A binder to this site on Complexin-2 had to reconcile two kinds of chemistry. The largely helical surface offered glycines, alanines and larger nonpolar residues to cover, but among them lay charged groups, mostly acidic, which are costly to bury without a partner. All structures and outcomes described here were computed, and none was checked by experiment.

Target sequence: MFYTMEEAAVLGGFLELYLDRDSVDPAVRERHRKFRQGLMRGALERADYEWAAATLGFLRPQWWPEHEDHRALENALLKTRTLASKKE

Starting nanobody: QVQLVESGGGLVQAGGSLRLSCVVSGSISSTYIMGWYRQAPGKQRELVAAIFSSGFTLYVDSVKGRFTISKDNAKKTVYLQMNSLKPEDTADYFCNLRTFTRPPRNVWGQGTQVTVSS

Structure prediction before any mutation:
């Protein structure tokens, strides 16, 4: 797993909070669940990191200043962006 | 207003099994993560298993295949089934509940000791 356990937990929780809702486009909900399954299995690919980087960037203002887990989320976002932009 | 009570720790021989329980009292939101952390003397507390309100789970590599986290929503209880225990699993085990809502919650139990003898 590229993420630490803490990073994976915080990442997964933020994504679930905002994206695992009936009001969210079903395609987005399903893409998020696929990402979560890849996270659980340690089987994320570059397209997953690209999706996650964009998605976290969109969601980031929701929790940025007051969330006690904000450092773990920032670290996860930085790691995600790095993997989304690199190869190999 | 939310409280977590762990139970099920104890002394067990290597290769043995234990089942930890964490009972939640009070109200929790529909979106949460519950986890089991452990802390051995002189080490940092580490998250070893987590279960999301959706049912997804995470495990640290050292416990994969040996530990299983599960929940019983009707009993408001989260379990950690620990099989094939090793001396290196010896630690204080803490149940944790966190939410990612506003305000966020981060609630800890008081811990239950697991000691695995060789």
């Amino acid at each position: 797993m590229f993420y630490t356990m803490e990073e994976a937990a915080v990442l997964g929780g933020f994504l679930e909070l905002y994206l695992d809702r009936d009001s969210v486009d079903p395609a987005v909900r399903e893409r998020h669940r696929k990402f979560r399954q890849g996270l659980m299995r340690g089987a994320l690919e570059r397209a997953d990191y690209e999706w996650a980087a964009a998605t976290l960037g969109f969601l980031r203002p929701q929790w940025w200043p007051e969330h006690e887990d904000h450092r773990a989320l920032e670290n996860a976002l930085l790691k995600t962006r790095t993997l989304a932009s690199k190869k190999e | 207003q939310v409280q977590l009570v762990e139970s099920g720790g104890g002394l067990v021989q290597a290769g043995g099994s234990l089942r930890l329980s964490c009972v939640v009292s009070g109200s929790i939101s529909s979106t949460y993560i519950m986890g089991w952390y452990r802390q051995a003397p002189g080490k940092q507390r580490e998250l070893v298993a987590a279960i999301f309100s959706s049912g997804f789970t995470l495990y640290v590599d050292s416990v994969k295949g040996r530990f299983t986290i599960s929940k019983d929503n009707a009993k408001k209880t989260v379990y950690l089934q620990m099989n094939s225990l090793k001396p290196e699993d010896t630690a204080d085990y803490f149940c944790n509940l966190r939410t990612f809502t506003r305000p966020p919650r981060n609630v800890w139990g008081q811990g239950t000791q697991v000691t695995v003898s060789s």

Numbering runs sequentially along each chain, not by an antibody scheme, and every mutation was in the binder.

## Leucine at 98

The first variant carried leucine in place of Arg98, a CDR3 residue that formed salt bridges with target Glu6 and Asp69. Set against the starting design, it was predicted to be a far weaker binder. No reliable pose emerged, possibly because leucine could not complement those acids.

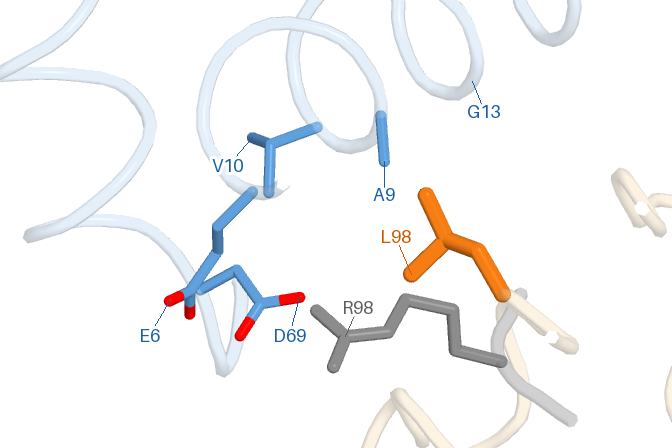
Leucine (orange) in place of Arg98 (gray), with target residues including Glu6 and Asp69 in blue. In every panel, a dashed line is a polar contact in that particular model; the discussion ignores those that don't recur across predictions.

## Serine at 98

Serine in place of Arg98 removed the same salt bridges but kept the position polar. According to the model, this likely diminished binding greatly. The pose was uncertain, and a short, neutral hydroxyl seemed no substitute for a positive charge.

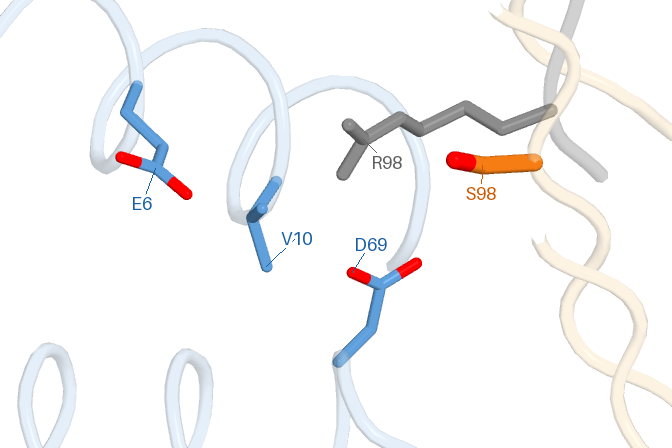
Serine in place of Arg98, with target Glu6, Val10 and Asp69.

## Tyrosine at 54

Tyrosine in place of Ser54 altered a CDR2 residue whose backbone and side chain both hydrogen-bonded to target Glu16. The prediction suggested much poorer binding. The binder could not be placed confidently; the ring may have been too large for this polar contact.

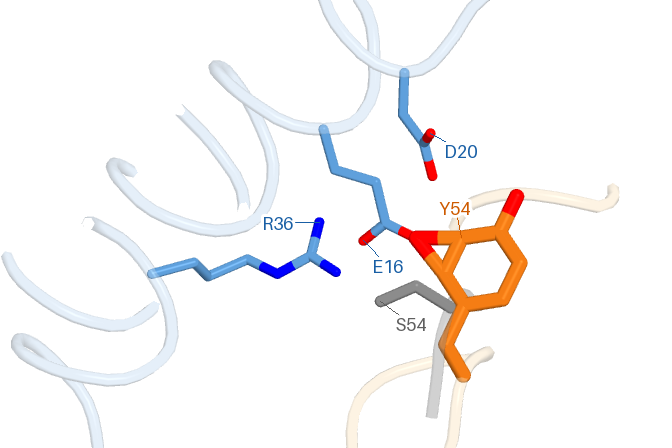
Tyrosine in place of Ser54, with target Glu16, Asp20 and Arg36.

## Glutamate at 52

Glutamate in place of Phe52 removed a CDR2 ring lying across target Ala9, Gly12 and Gly13. The variant was modelled as a far weaker binder than the starting design. It had no dependable pose, and burying a carboxylate against that uncharged patch was probably costly.

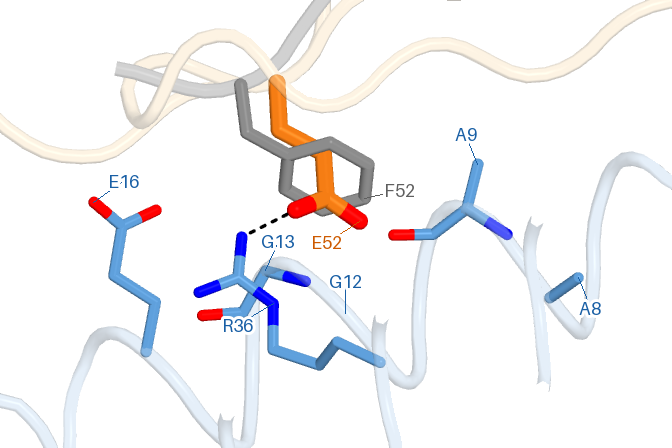
Glutamate in place of Phe52, with target Ala9, Gly12, Gly13 and Glu16.

## Tryptophan at 56

Tryptophan in place of Phe56 enlarged a CDR2 ring that rested against target Arg33, Arg36 and Met40. By the model's account, this likely enhanced binding, and the variant became the best design so far. The indole contacted target Gly12, Arg36, Leu39 and Met40 and hydrogen-bonded to Glu16. That bond, unavailable to a phenyl ring, may have helped in this setting.

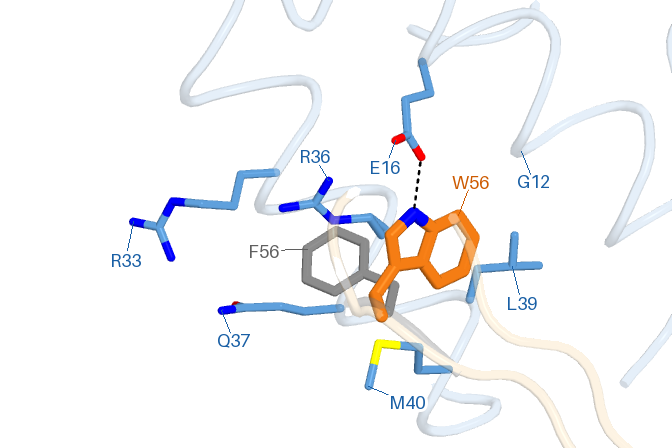
Tryptophan in place of Phe56, with target Gly12, Glu16, Arg36, Leu39 and Met40.

## Phenylalanine at 50, leucine at 52

This variant combined phenylalanine in place of Ala50, a CDR2 residue without steady target contact, and leucine in place of Phe52, which covered the target's alanine and glycine patch. The calculation suggested much poorer binding. No convincing pose was found, and the pairing obscured each mutation's share.

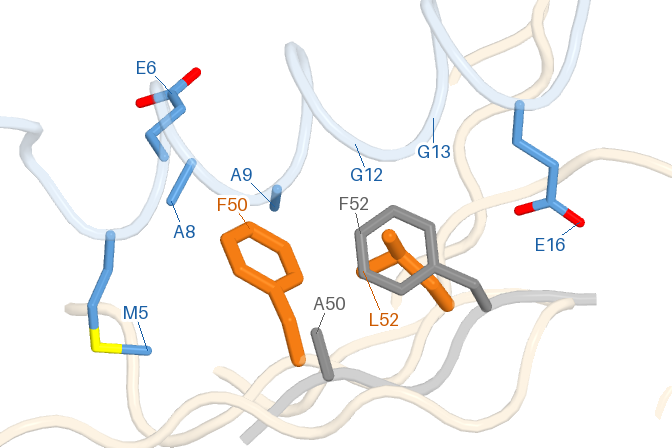
Phenylalanine in place of Ala50 and leucine in place of Phe52, with target Met5, Ala9, Gly12 and Gly13.

## Leucine at 52

Leucine in place of Phe52 was then tried alone over that patch. Against the best design so far, the variant was a far weaker predicted binder. Its pose was unresolved. Since glutamate had also fared badly, the exposed helix backbone probably favored a flat ring, beyond mere hydrophobicity.

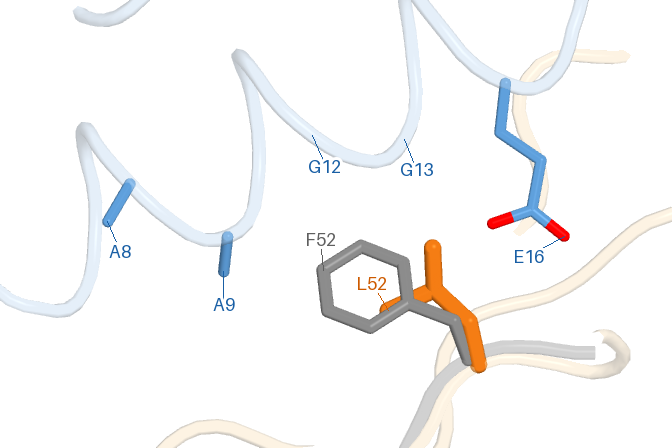
Leucine in place of Phe52, laid onto the earlier design's pose, with target Ala9, Gly12 and Gly13.

## Phenylalanine at 50 and 56

Phenylalanine in place of the noncontacting Ala50 was paired with phenylalanine in place of Trp56, whose partners included target Glu16, Arg36 and Met40. The model indicated that binding likely fell sharply. No trustworthy pose remained to explain the loss.

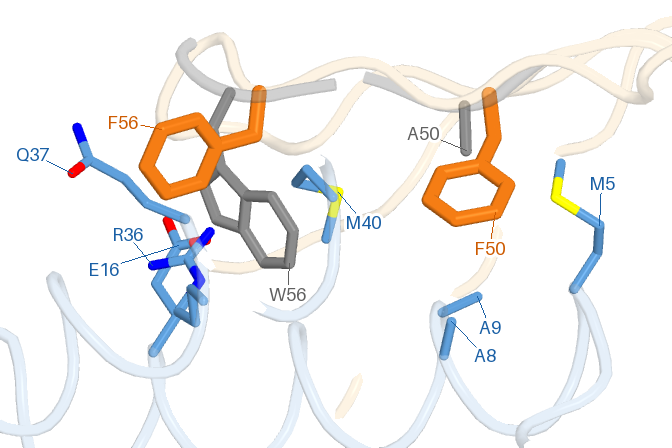
Phenylalanine in place of both Ala50 and Trp56, with target Met5, Ala9, Glu16 and Arg36.

## Phenylalanine at 50

Phenylalanine in place of Ala50, alone, added bulk where there had been no steady contact. The prediction again suggested much poorer binding. The ring reached target Met5 and Ala9, but binder Ser53 lost its hydrogen bond to target Glu16, and binder Leu58 parted from target Ala9 and Leu39. The extra volume apparently displaced neighboring contacts.

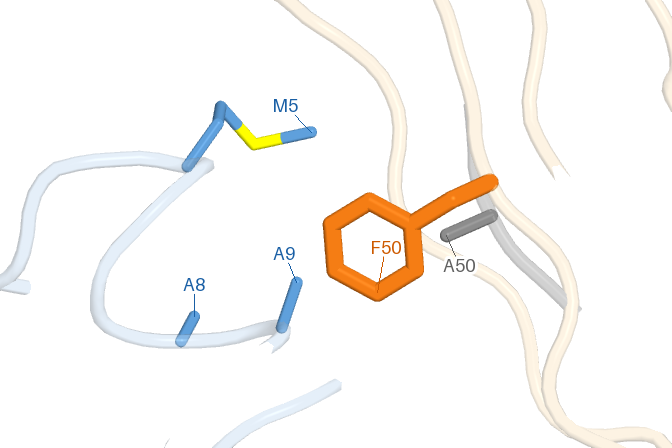
Phenylalanine in place of Ala50, with target Met5, Ala8 and Ala9.

## Asparagine at 105

Asparagine in place of Arg105 changed a CDR3 residue that only grazed target Glu68. The variant was computed to be a weaker binder than the best design so far. Asparagine made no steady contact, and binder Ser53 lost its bond to target Glu16. Reduced attraction to the acidic surface was plausible, though the local contacts explained little.

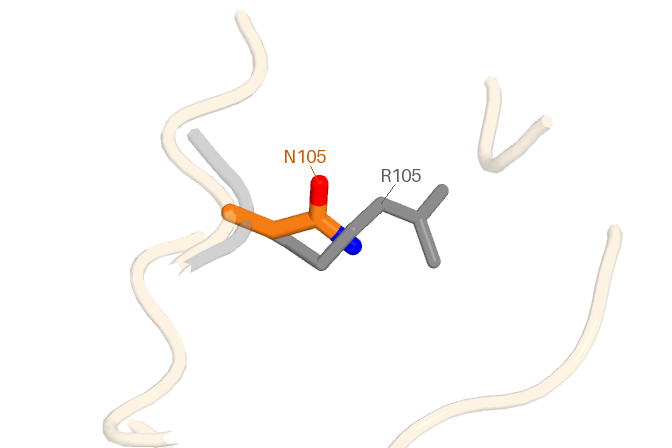
Asparagine in place of Arg105, with no target residue near enough to draw.

## Methionine at 54, isoleucine at 58

Methionine in place of Ser54 accompanied isoleucine in place of Leu58, both in CDR2. The serine had hydrogen-bonded to target Glu16 and Arg36, while the leucine lay against target Met5, Ala8, Ala9, Leu39 and Met40. As modelled, the pair likely diminished binding greatly.

Methionine touched target Glu16 and Asp20 but kept only the backbone hydrogen bond, and isoleucine missed Leu39 and Met40. Binder Arg102 also lost its bond to the backbone of target Gln62. Either mutation could have been responsible.

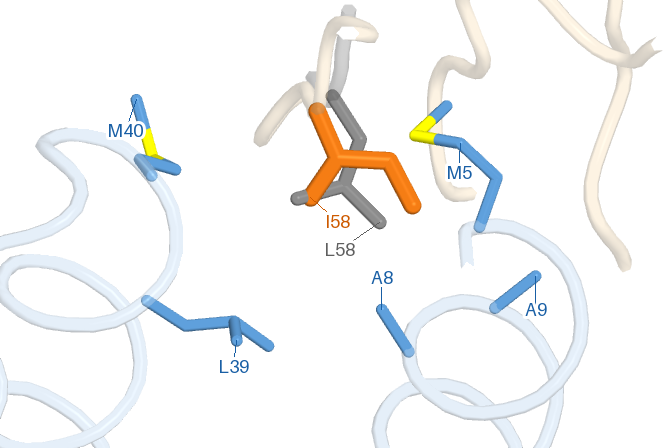
Isoleucine in place of Leu58, with target Met5, Ala8, Ala9, Leu39 and Met40.

## Histidine at 58

Histidine in place of Leu58 changed the residue facing that same nonpolar cluster. The calculation pointed to much poorer binding. No pose was well defined; a polar imidazole probably suited these aliphatic surroundings badly.

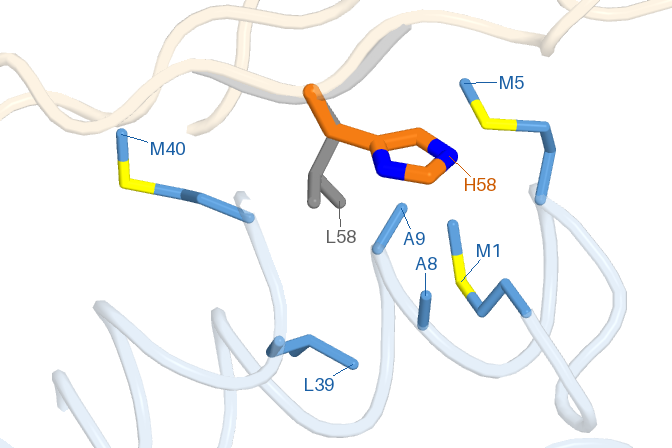
Histidine in place of Leu58, laid onto the earlier design's pose, with target Met5, Ala8, Leu39 and Met40.

## Arginine at 33

Arginine in place of Ile33 altered a CDR1 residue that touched target Ala9 and Gly13. The variant was a stronger predicted binder and, retaining Trp56, became the best design so far. The arginine formed a salt bridge with target Glu6, and binder Arg98 gained one with target Glu68. Binder Phe100 exchanged target Val10 for Phe14, while binder Phe52 lost target Gly12. Better charge complementarity was the likely benefit.

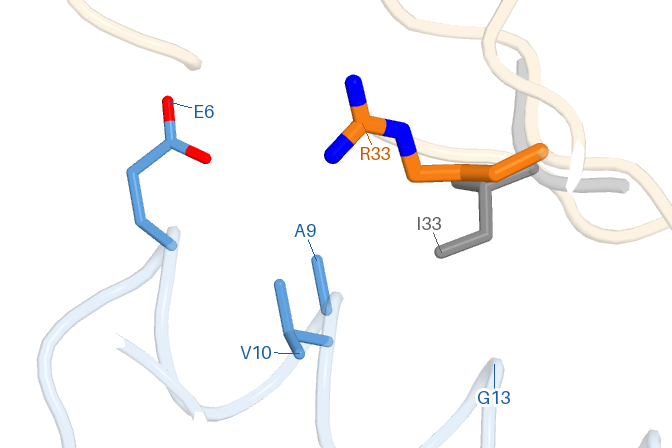
Arginine in place of Ile33, with target Glu6, Ala9, Val10 and Gly13.

## Glycine at 33, phenylalanine at 56

Glycine in place of Arg33, the partner of target Glu6, came with phenylalanine in place of Trp56, which contacted target Gly12, Glu16, Arg36 and Met40. According to the model, binding likely diminished. Glycine made no steady contact, and phenylalanine kept only Arg36 and Met40. Binder Tyr37, Leu58 and Arg98 lost contacts with target Glu6, Met5 and Glu68, respectively. The thinner interface could not be assigned to either mutation alone.

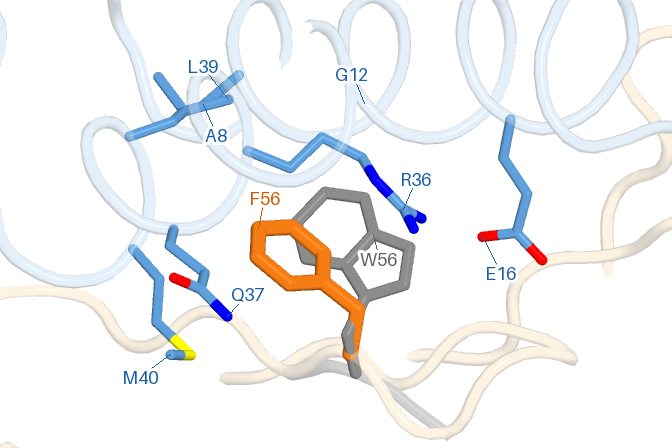
Phenylalanine in place of Trp56, with target Gly12, Glu16, Arg36 and Met40.

## Phenylalanine at 56, asparagine at 101

Phenylalanine in place of Trp56 removed the same indole, this time alongside asparagine in place of Thr101, a CDR3 residue that brushed target Trp64 and His67. The prediction suggested better binding, and both mutations were carried forward.

Phenylalanine lay against target Arg36, Leu39 and Met40, while asparagine scarcely reached target Leu17. Binder Phe52 regained target Gly12, but binder Arg33 lost its salt bridge and binder Leu58 lost target Met40. These contacts did not readily explain the gain, and neither mutation was tested alone in this design.

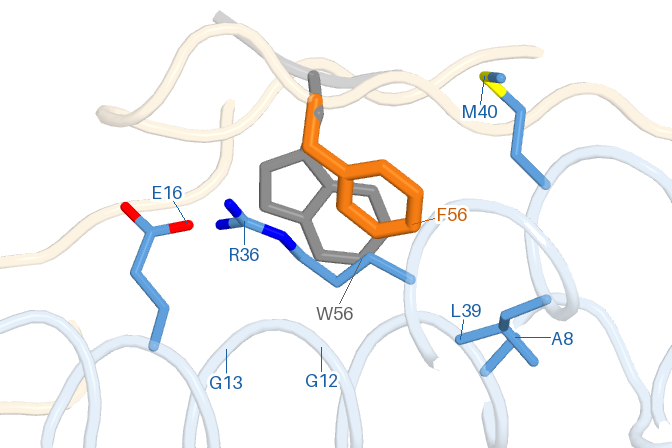
Phenylalanine in place of Trp56, with target Arg36, Leu39 and Met40.

## Aspartate at 98

Aspartate in place of Arg98 reversed the charge of a residue that now only skimmed target Val10. Against the best design so far, the variant was predicted to be a far weaker binder. Aspartate sat near target Asp69, suggesting repulsion. Binder Phe52 gained contact with target Glu16, but binder Ser53 lost its bond to that residue, and binder Tyr37 parted from target Glu6.

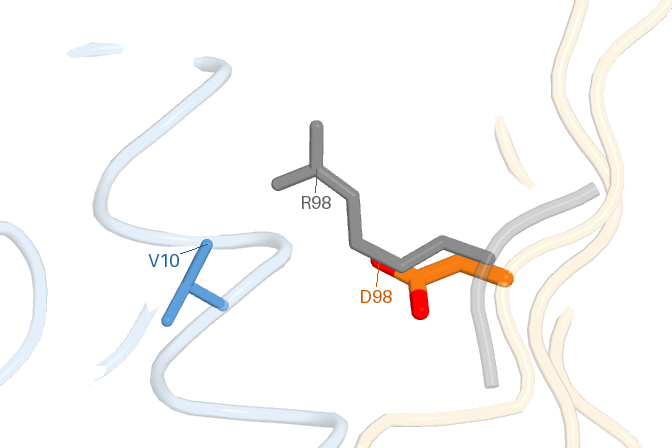
Aspartate in place of Arg98, with target Val10.

## What the predictions favored

The best design overall carried arginine in place of Ile33 and asparagine in place of Thr101, with Phe56 restored. Its interface was confidently modelled, and its predicted binding far exceeded that of the starting nanobody.

Final sequence: QVQLVESGGGLVQAGGSLRLSCVVSGSISSTYRMGWYRQAPGKQRELVAAIFSSGFTLYVDSVKGRFTISKDNAKKTVYLQMNSLKPEDTADYFCNLRTFNRPPRNVWGQGTQVTVSS

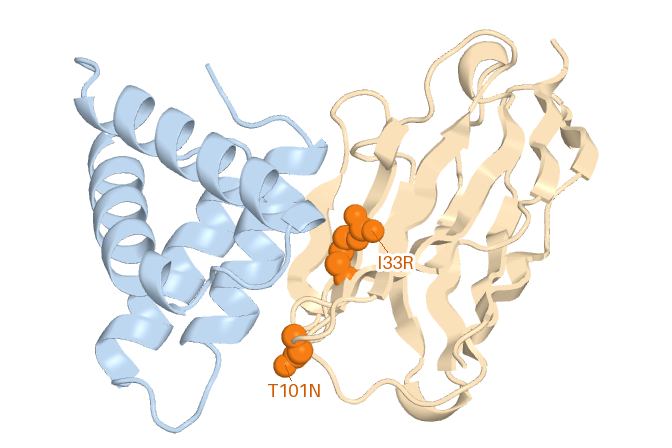
The final complex, with the target pale blue, the binder pale orange and side chains differing from the start as orange spheres.

The predictions favored an interface centered on the binder's CDR2: a flat ring at 52 over the target's glycines, small hydrogen-bonding residues at 53 and 54 beside target Glu16, and leucine at 58 in the nonpolar cluster. Position 56 suited an aromatic residue, the preferred ring depending on accompanying mutations. Around this core, binder Tyr37 bonded to target Glu6, binder Leu47 and Val60 covered target Met5, and binder Phe100 lay against target Gly13, Phe14 and Leu17.

Arginine was favored at binder positions 33, 98 and 105, even without persistent salt bridges. The predictions argued against removing those charges, adding bulk at 50 or 54, or putting polar side chains at 52 or 58.